Student: The target is a TonB family protein from Rhodobacterales, possibly a single domain of it: SASAGRAAARYPQAVNRHLSRLRRPSARFDGAAVIAFTVGPGGGLAALGVARSSGSAEFDGLALEHLRRAVPFPDPPPGAQLSYSVTVRGR

The starting binder is a nanobody: QVQLQESGGGLVQAGGSLRLSCAASGNISSFLFVGWYRQAPGKEREFVAGITGGSTNYADSVKGRFTISRDNAKNTVYLQMNSLKPEDTAVYYCAAVRRGSSRAYWGQGTQVTVSS

Predicted structure:
């Protein structure tokens, strides 16, 4: 329906807003990791992984933990995009 | 205290295959992330492949040629390396990060040499 389509279209913004509310990792690290994730029913994480490594296993781990702390995400409406990537920066 | 031990490196001709193993002394299912990194002479250490839960990710240079997998019963993570190229020559390291920690555990490394 049109209402379901509008809710689905707004979901990426809800994900972004949800992530922006988290405290960023406390790391003095000149670099970034790109983390891929998939939101599941009820706002859990159906998938989580390093899409582009920072070059540091330590920082990649911090970036993954940052995404795990985001659970639960807003519950995705039917038809919403579920897979995302986000850049997690050390500074 | 977690110890990681890599094995399976060696000398192989271009186009060949090797399978690396990373055996853990602790329960590998408790790790948030297990990854393979490599360092060639004169170069910085670079990411190769990683596994987070059931999800896998690869550096662009190895996609389609390398496969990471995990066997929780054996406390081991594997890196299957196919279609090897001289550019893959490096010391390969296994690294693991536990849930709730930024501390990484590293193995000693295993040498992979691909001859042309």
């Amino acid at each position: 329906s049109a209402s379901a389509g509008r809710a689905a279209a707004r979901y990426p913004q809800a994900v972004n807003r949800h992530l922006s509310r988290l405290r960023r990792p406390s790391a003095r690290f000149d670099g970034a990791a790109v983390i891929a994730f998939t939101v599941g029913p009820g706002g859990g994480l159906a998938a989580l992984g390093v899409a582009r490594s920072s070059g540091s296993a330590e920082f990649d781990g911090l970036a993954l933990e940052h995404l795990r702390r985001a659970v639960p995400f807003p519950d995705p409406p039917p038809g919403a995009q579920l897979s995302y990537s986000v850049t997690v920066r050390g500074r | 205290q977690v110890q990681l031990q890599e094995s399976g490196g060696g000398l192989v001709q271009a186009g060949g295959s090797l399978r690396l193993s990373c055996a853990a002394s602790g329960n590998i299912s408790s790790f948030l992330f297990v990854g393979w990194y490599r360092q060639a002479p004169g170069k910085e250490r670079e990411f190769v492949a990683g596994i987070t839960g059931g999800s896998t990710n690869y550096a662009d240079s190895v996609k389609g040629r390398f496969t990471i997998s995990r066997d929780n019963a054996k406390n081991t993570v594997y890196l299957q390396m196919n279609s090897l190229k001289p550019e893959d020559t490096a010391v390969y390291y296994c690294a693991a990060v536990r849930r709730g920690s930024s501390r990484a555990y590293w193995g000693q490394g295993t040498q992979v040499t691909v001859s042309s």

How does it sit on the target?

Tutor: The predictions cannot place it with confidence. All structures and binding effects here are computed, and none has been checked by experiment. Residues are numbered sequentially along each chain, with no antibody scheme. Every mutation is in the nanobody and is judged against the parent, the leading design at that point.

Student: What does Ser102Ile do in CDR3, where the serine has no known partner?

Tutor: The ranking is essentially unchanged. The placement stays uncertain, so isoleucine cannot be assigned contacts either, and we keep the parent.

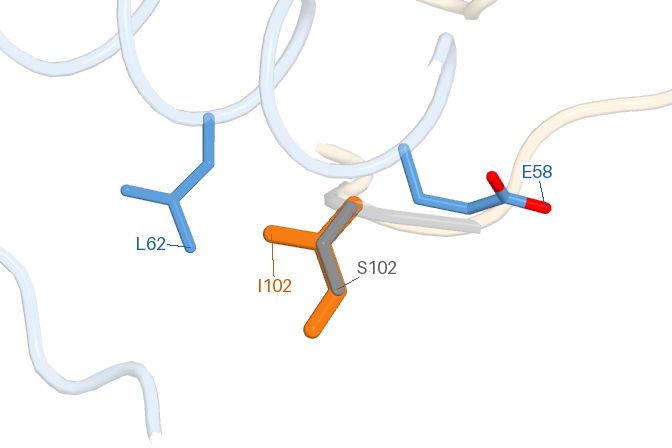
Ser102Ile near target Glu58 and Leu62, with the old side chain gray, the new one orange and target residues blue. Here and below, any dashes link polar atoms that lie close in one sampled model; the description keeps to bonds found in a majority of the models.

Student: And Ala104Val, at another CDR3 position without defined contacts?

Tutor: It ranks worse. Valine adds branched bulk, but with no reliable pose there are no contacts to explain the drop.

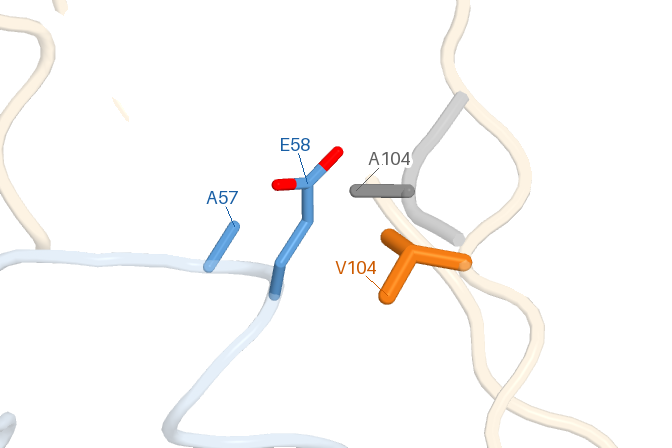
Ala104Val near target Ala57 and Glu58.

Student: Thr52 in CDR2 has no assigned partner either. What about Thr52Gln?

Tutor: The predicted effect is negative. The longer polar side chain leaves the pose unresolved, and the cause is unclear.

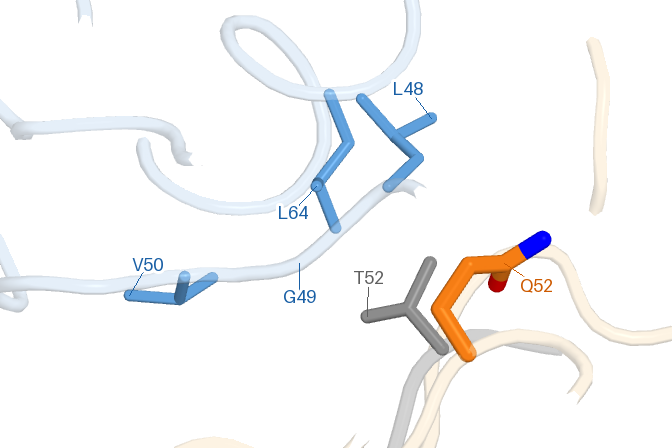
Thr52Gln with target Leu48, Gly49, Val50 and Leu64.

Student: How does Ala104Pro compare with the original alanine?

Tutor: It underperforms in silico. Proline restricts the backbone, which may not suit this loop, though the binder still has no dependable placement.

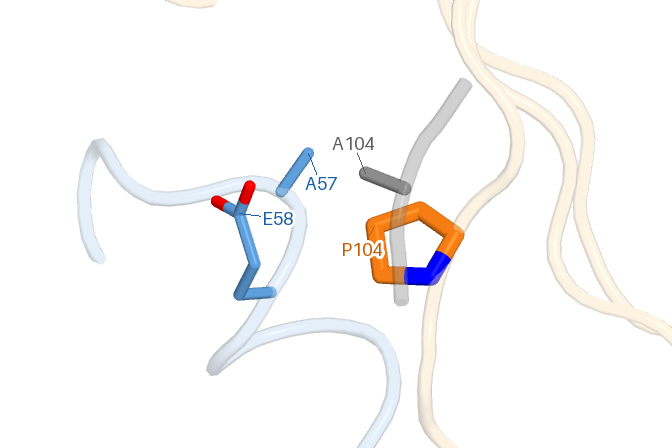
Ala104Pro beside target Ala57 and Glu58.

Student: Leu32Pro/Val97Tyr changes CDR1 and CDR3, at two residues with unknown contacts. What happens?

Tutor: The pair is expected to hurt. The pose remains uncertain, and the two effects cannot be separated.

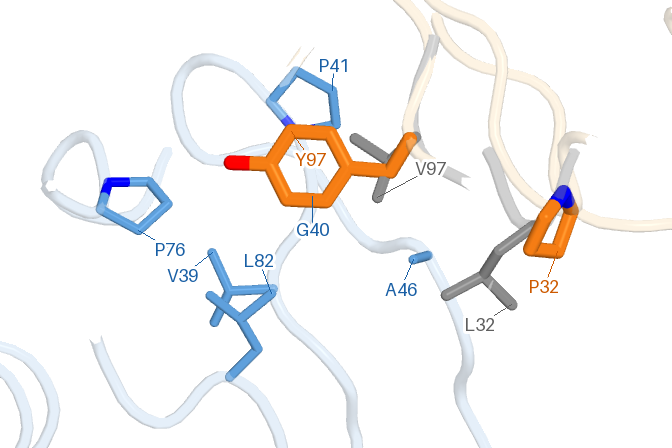
Leu32Pro/Val97Tyr with target Val39, Gly40, Pro41 and Ala46, the old binder laid onto the new pose.

Student: Phe33Tyr/Ser101Arg alters the same two loops, again where no contacts are established. How does it fare?

Tutor: It outperforms the start in silico and becomes the parent. A defined pose appears, with Tyr33 resting against target Val50 and Leu64, while Arg101 finds no consistent partner. An aromatic ring suits that hydrophobic patch, but phenylalanine has one too, and neither mutation is tested alone, so the credit stays with the pair.

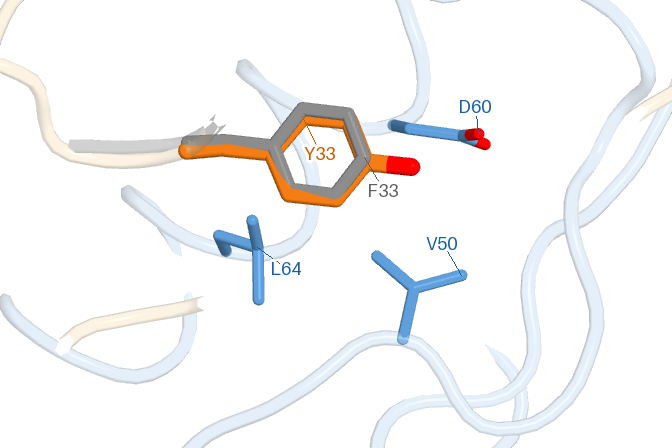
Phe33Tyr with target Val50, Asp60 and Leu64.

Student: In this parent, Ser55 of CDR2 only grazes target Ala47 and Leu48. What does Ser55Ile do?

Tutor: Predicted binding is much stronger, and Phe33Tyr/Ser55Ile/Ser101Arg is the new parent. Ile55 lies against Leu48 and Gly49 on a target strand. Binder Thr52 gains a hydrogen bond to the backbone of target Val50, and binder Asn57 gains one to the backbone of target Ser53, plus contact with target Arg52. Binder Trp106 leaves target Ala57. The larger hydrophobic side chain probably seats CDR2 along the strand, bringing its polar neighbors into bonding range.

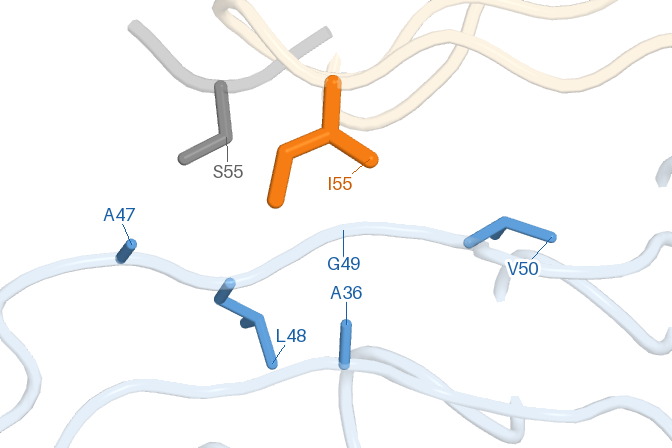
Ser55Ile with target Ala47, Leu48, Gly49 and Val50.

Student: Asn57 hydrogen-bonds to the target backbone at Val50 and Ser53 and touches Val50, Ala51 and Arg52. What about Asn57Pro?

Tutor: It ranks far worse. Pro57 still meets target Val50 and Ala51, but both hydrogen bonds go, and Ile55 loses target Leu48. New bonds from binder Tyr33 to target Asp60 and binder Trp106 to target Glu58 do not compensate. Proline cannot donate a hydrogen bond, which likely loosens CDR2 from the strand.

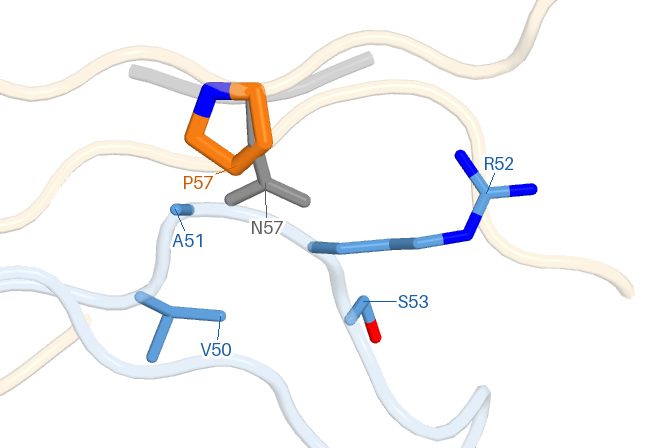
Asn57Pro with target Val50, Ala51, Arg52 and Ser53.

Student: Leu32 nestles against Gly61, Leu64, Glu65 and Arg68 on a target helix. How does Leu32Phe fare?

Tutor: The predicted effect is strongly negative. Phe32 keeps the last three partners but trades target Gly61 for Leu48, and binder Ser102 picks up target Leu62. Glycine leaves a shallow hollow on a helix, and leucine may fit it better than a broad, rigid ring.

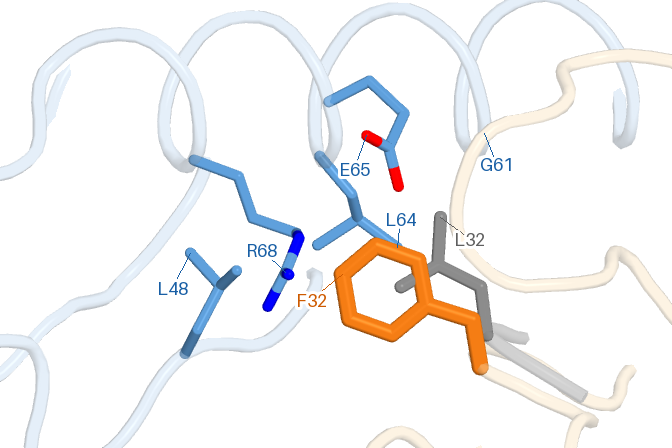
Leu32Phe with target Leu48, Gly61, Leu64, Glu65 and Arg68.

Student: Ala104 now leans on target Glu58. What follows from Ala104Gly?

Tutor: Predicted binding is much weaker. Gly104 hardly reaches target Glu58, and binder Gly100 loses its backbone hydrogen bond to target Glu65, although Trp106 gains a bond to that same Glu58. Removing the methyl group probably costs both packing and loop rigidity. Valine and proline also fell behind in the starting design, so alanine may offer a suitable size and shape.

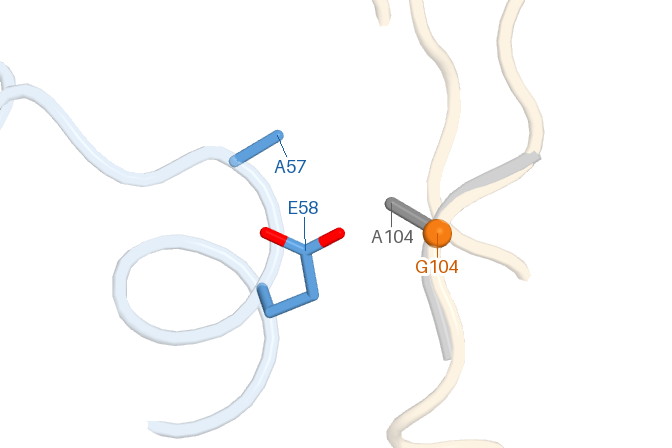
Ala104Gly with target Ala57 and Glu58.

Student: Leu32Tyr/Asn57Leu replaces the leucine on the helix and the asparagine bonded to the strand. What is predicted?

Tutor: It underperforms badly, and the binder can no longer be placed reliably. Tyrosine may be too bulky, and leucine's side chain cannot hydrogen-bond, but either or both could be responsible.

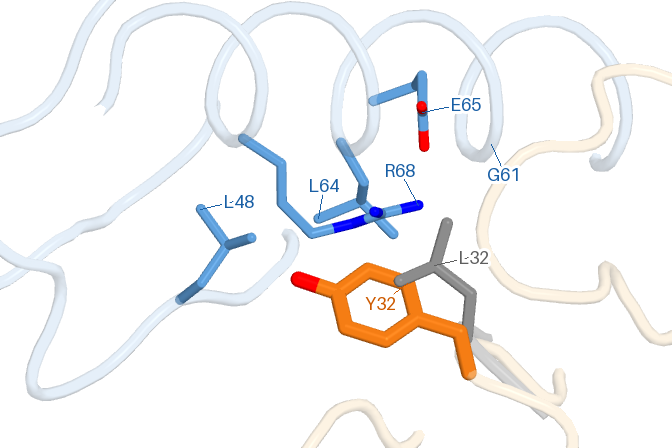
Leu32Tyr with target Leu48, Gly61, Leu64, Glu65 and Arg68.

Student: Thr52 touches target Gly49 and Leu64 and bonds to the Val50 backbone. What about Thr52Val/Asn57Pro, which also replaces the strand-binding asparagine?

Tutor: This design ranks far worse, and the pose shifts. Val52 now meets target Leu64 and Glu65, and Pro57 meets target Leu48 and Leu64. Binder Tyr33 moves from target Val50 and Asp60 to Gly61, and Leu32 loses target Leu64. In the framework, Tyr37 bonds to target Asp60 and Phe47 touches target Gly49. Without its polar anchors, CDR2 seems to slide out of register.

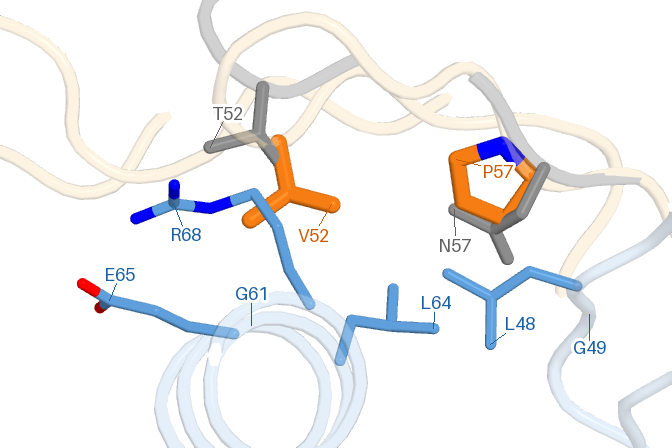
Thr52Val/Asn57Pro with target Leu48, Gly49, Leu64 and Glu65, the old binder laid onto the new pose.

Student: Thr52Val/Arg103Lys changes that bonded threonine and a CDR3 arginine that just brushes target Glu58. How does it do?

Tutor: It is expected to hurt a great deal, and no trustworthy pose remains. Lysine preserves the charge while valine removes a hydroxyl, so position 52 is the likelier cause, though this pair cannot establish that.

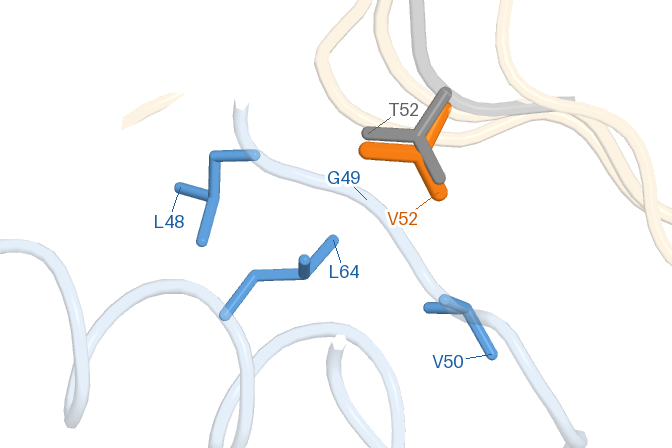
Thr52Val with target Leu48, Gly49, Val50 and Leu64, the variant laid onto the parent's pose.

Student: And Leu32Phe/Asn57Pro, changing the helix contact and the strand contact together?

Tutor: The predicted effect is heavily negative, as for each alone. Phe32 touches only target Leu48 and Leu64, and Pro57 touches target Val50 and Ala51 without hydrogen bonds. Ile55 loses target Leu48, while Ser102 gains target Leu62. Neither mutation appears to repair what the other disturbs.

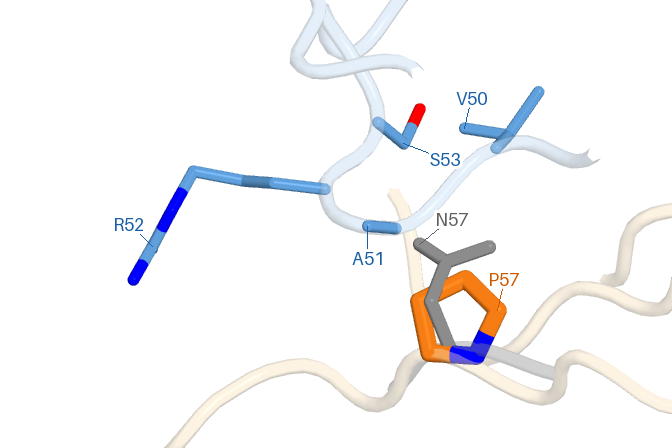
Asn57Pro beside target Val50, Ala51, Arg52 and Ser53.

Student: What does Thr52Val do by itself, at the residue bonded to target Val50?

Tutor: Predicted binding is far weaker, and the pose becomes uncertain. Valine has nearly threonine's shape, with a methyl in place of the hydroxyl, so this points to the hydrogen bond. Glutamine is polar but also ranked worse in the starting design, suggesting that a short reach matters too.

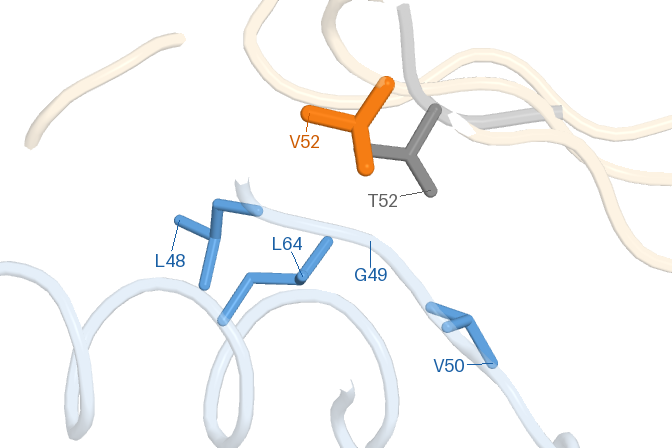
Thr52Val with target Leu48, Gly49, Val50 and Leu64.

Student: Leu32Ile/Ala104Leu alters the residues lying against target Leu64 and Glu58, respectively. What is the result?

Tutor: It ranks much worse, with no settled placement. Isoleucine branches closer to the backbone than leucine, and leucine is far larger than alanine. Either could spoil a close fit against the helix.

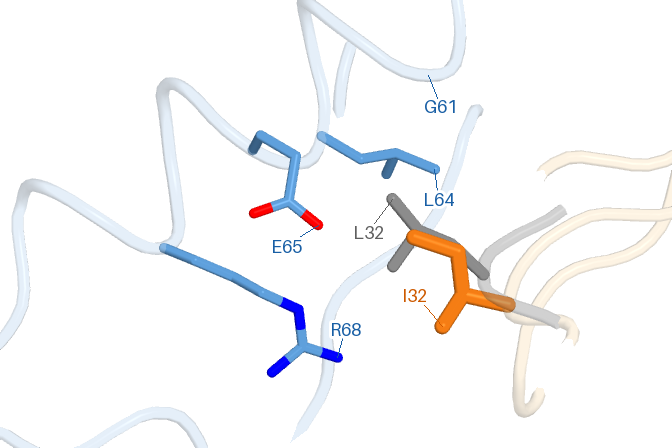
Leu32Ile with target Gly61, Leu64, Glu65 and Arg68, the variant laid onto the parent's pose.

Student: Leu32 and Thr52 both touch target Leu64. What about Leu32Phe/Thr52Val?

Tutor: The pair underperforms by a wide margin and has no dependable pose. That fits the single mutations: extra hydrophobic surface apparently replaces neither leucine's shape nor threonine's hydroxyl.

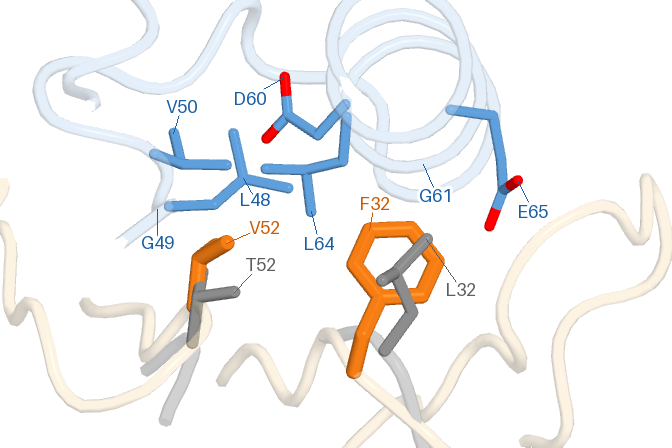
Leu32Phe/Thr52Val with target Gly49, Val50, Gly61 and Leu64, the variant laid onto the parent's pose.

Student: Thr56 makes only glancing contact with target Val50, next to the bonded Asn57. How does Thr56Asn/Asn57Leu fare?

Tutor: Predicted binding is much weaker, and the placement is again uncertain. An asparagine one position earlier probably cannot stand in for Asn57, although the effect of Thr56Asn itself is not isolated.

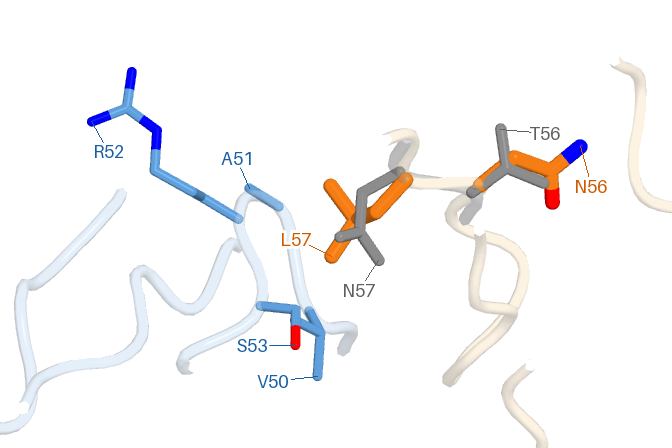
Thr56Asn/Asn57Leu with target Val50, Ala51, Arg52 and Ser53, the variant laid onto the parent's pose.

Student: Gly100 bonds through its backbone to target Glu65. What does Gly100Tyr do?

Tutor: The predicted effect is about neutral, so the parent stays. Tyr100 keeps the same bond, which needs no particular side chain, and the ring adds no evident contact.

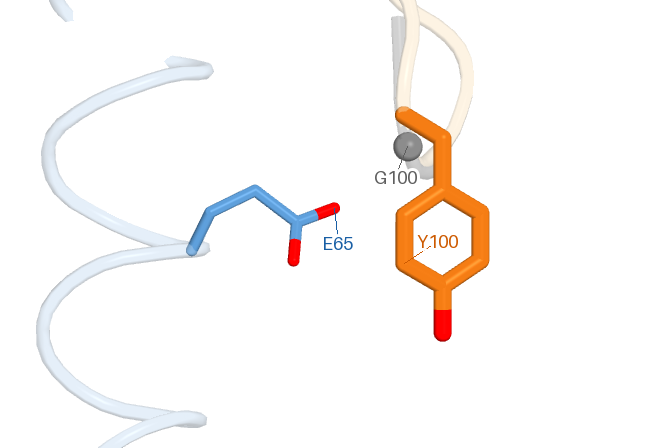
Gly100Tyr with target Glu65.

Student: Which design comes out best overall?

Tutor: Phe33Tyr/Ser55Ile/Ser101Arg, which ranks far better than the start and has a confidently predicted interface.

Its sequence is: QVQLQESGGGLVQAGGSLRLSCAASGNISSFLYVGWYRQAPGKEREFVAGITGGITNYADSVKGRFTISRDNAKNTVYLQMNSLKPEDTAVYYCAAVRRGRSRAYWGQGTQVTVSS

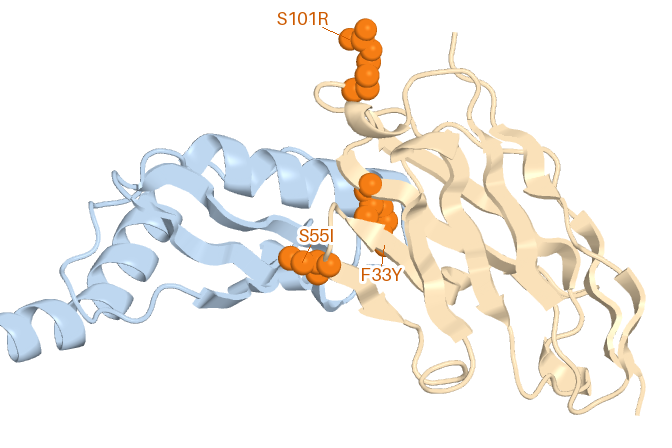
The whole final complex, target pale blue and binder pale orange, with side chains that differ from the start as orange spheres.

Student: So what does this target want from a binder?

Tutor: The predictions favor gripping a strand and the neighboring helix together. Along the target strand, they favor hydrophobic Ile55 against Leu48 and Gly49, with short polar Thr52 and Asn57 bonding to the backbone at Val50 and, for Asn57, the adjoining Ser53. Binder Tyr33 bridges the two elements through target Val50, Asp60 and Leu64, though its benefit is seen only together with Arg101.

On the helix, they favor leucine at binder position 32, over target Gly61 and Leu64, and alanine at 104, against target Glu58. Position 100 reaches target Glu65 through its backbone and accepts glycine or tyrosine. Binder Val97, Tyr37 and Phe47 add packing around target Ser53, Ala57 and Gly61, while binder Arg99 sits near the like-charged target Arg68, a possible repulsion left unexplored.

The predictions argue against rings at binder position 32, nonpolar replacements at 52 or 57, and either shrinking or enlarging Ala104.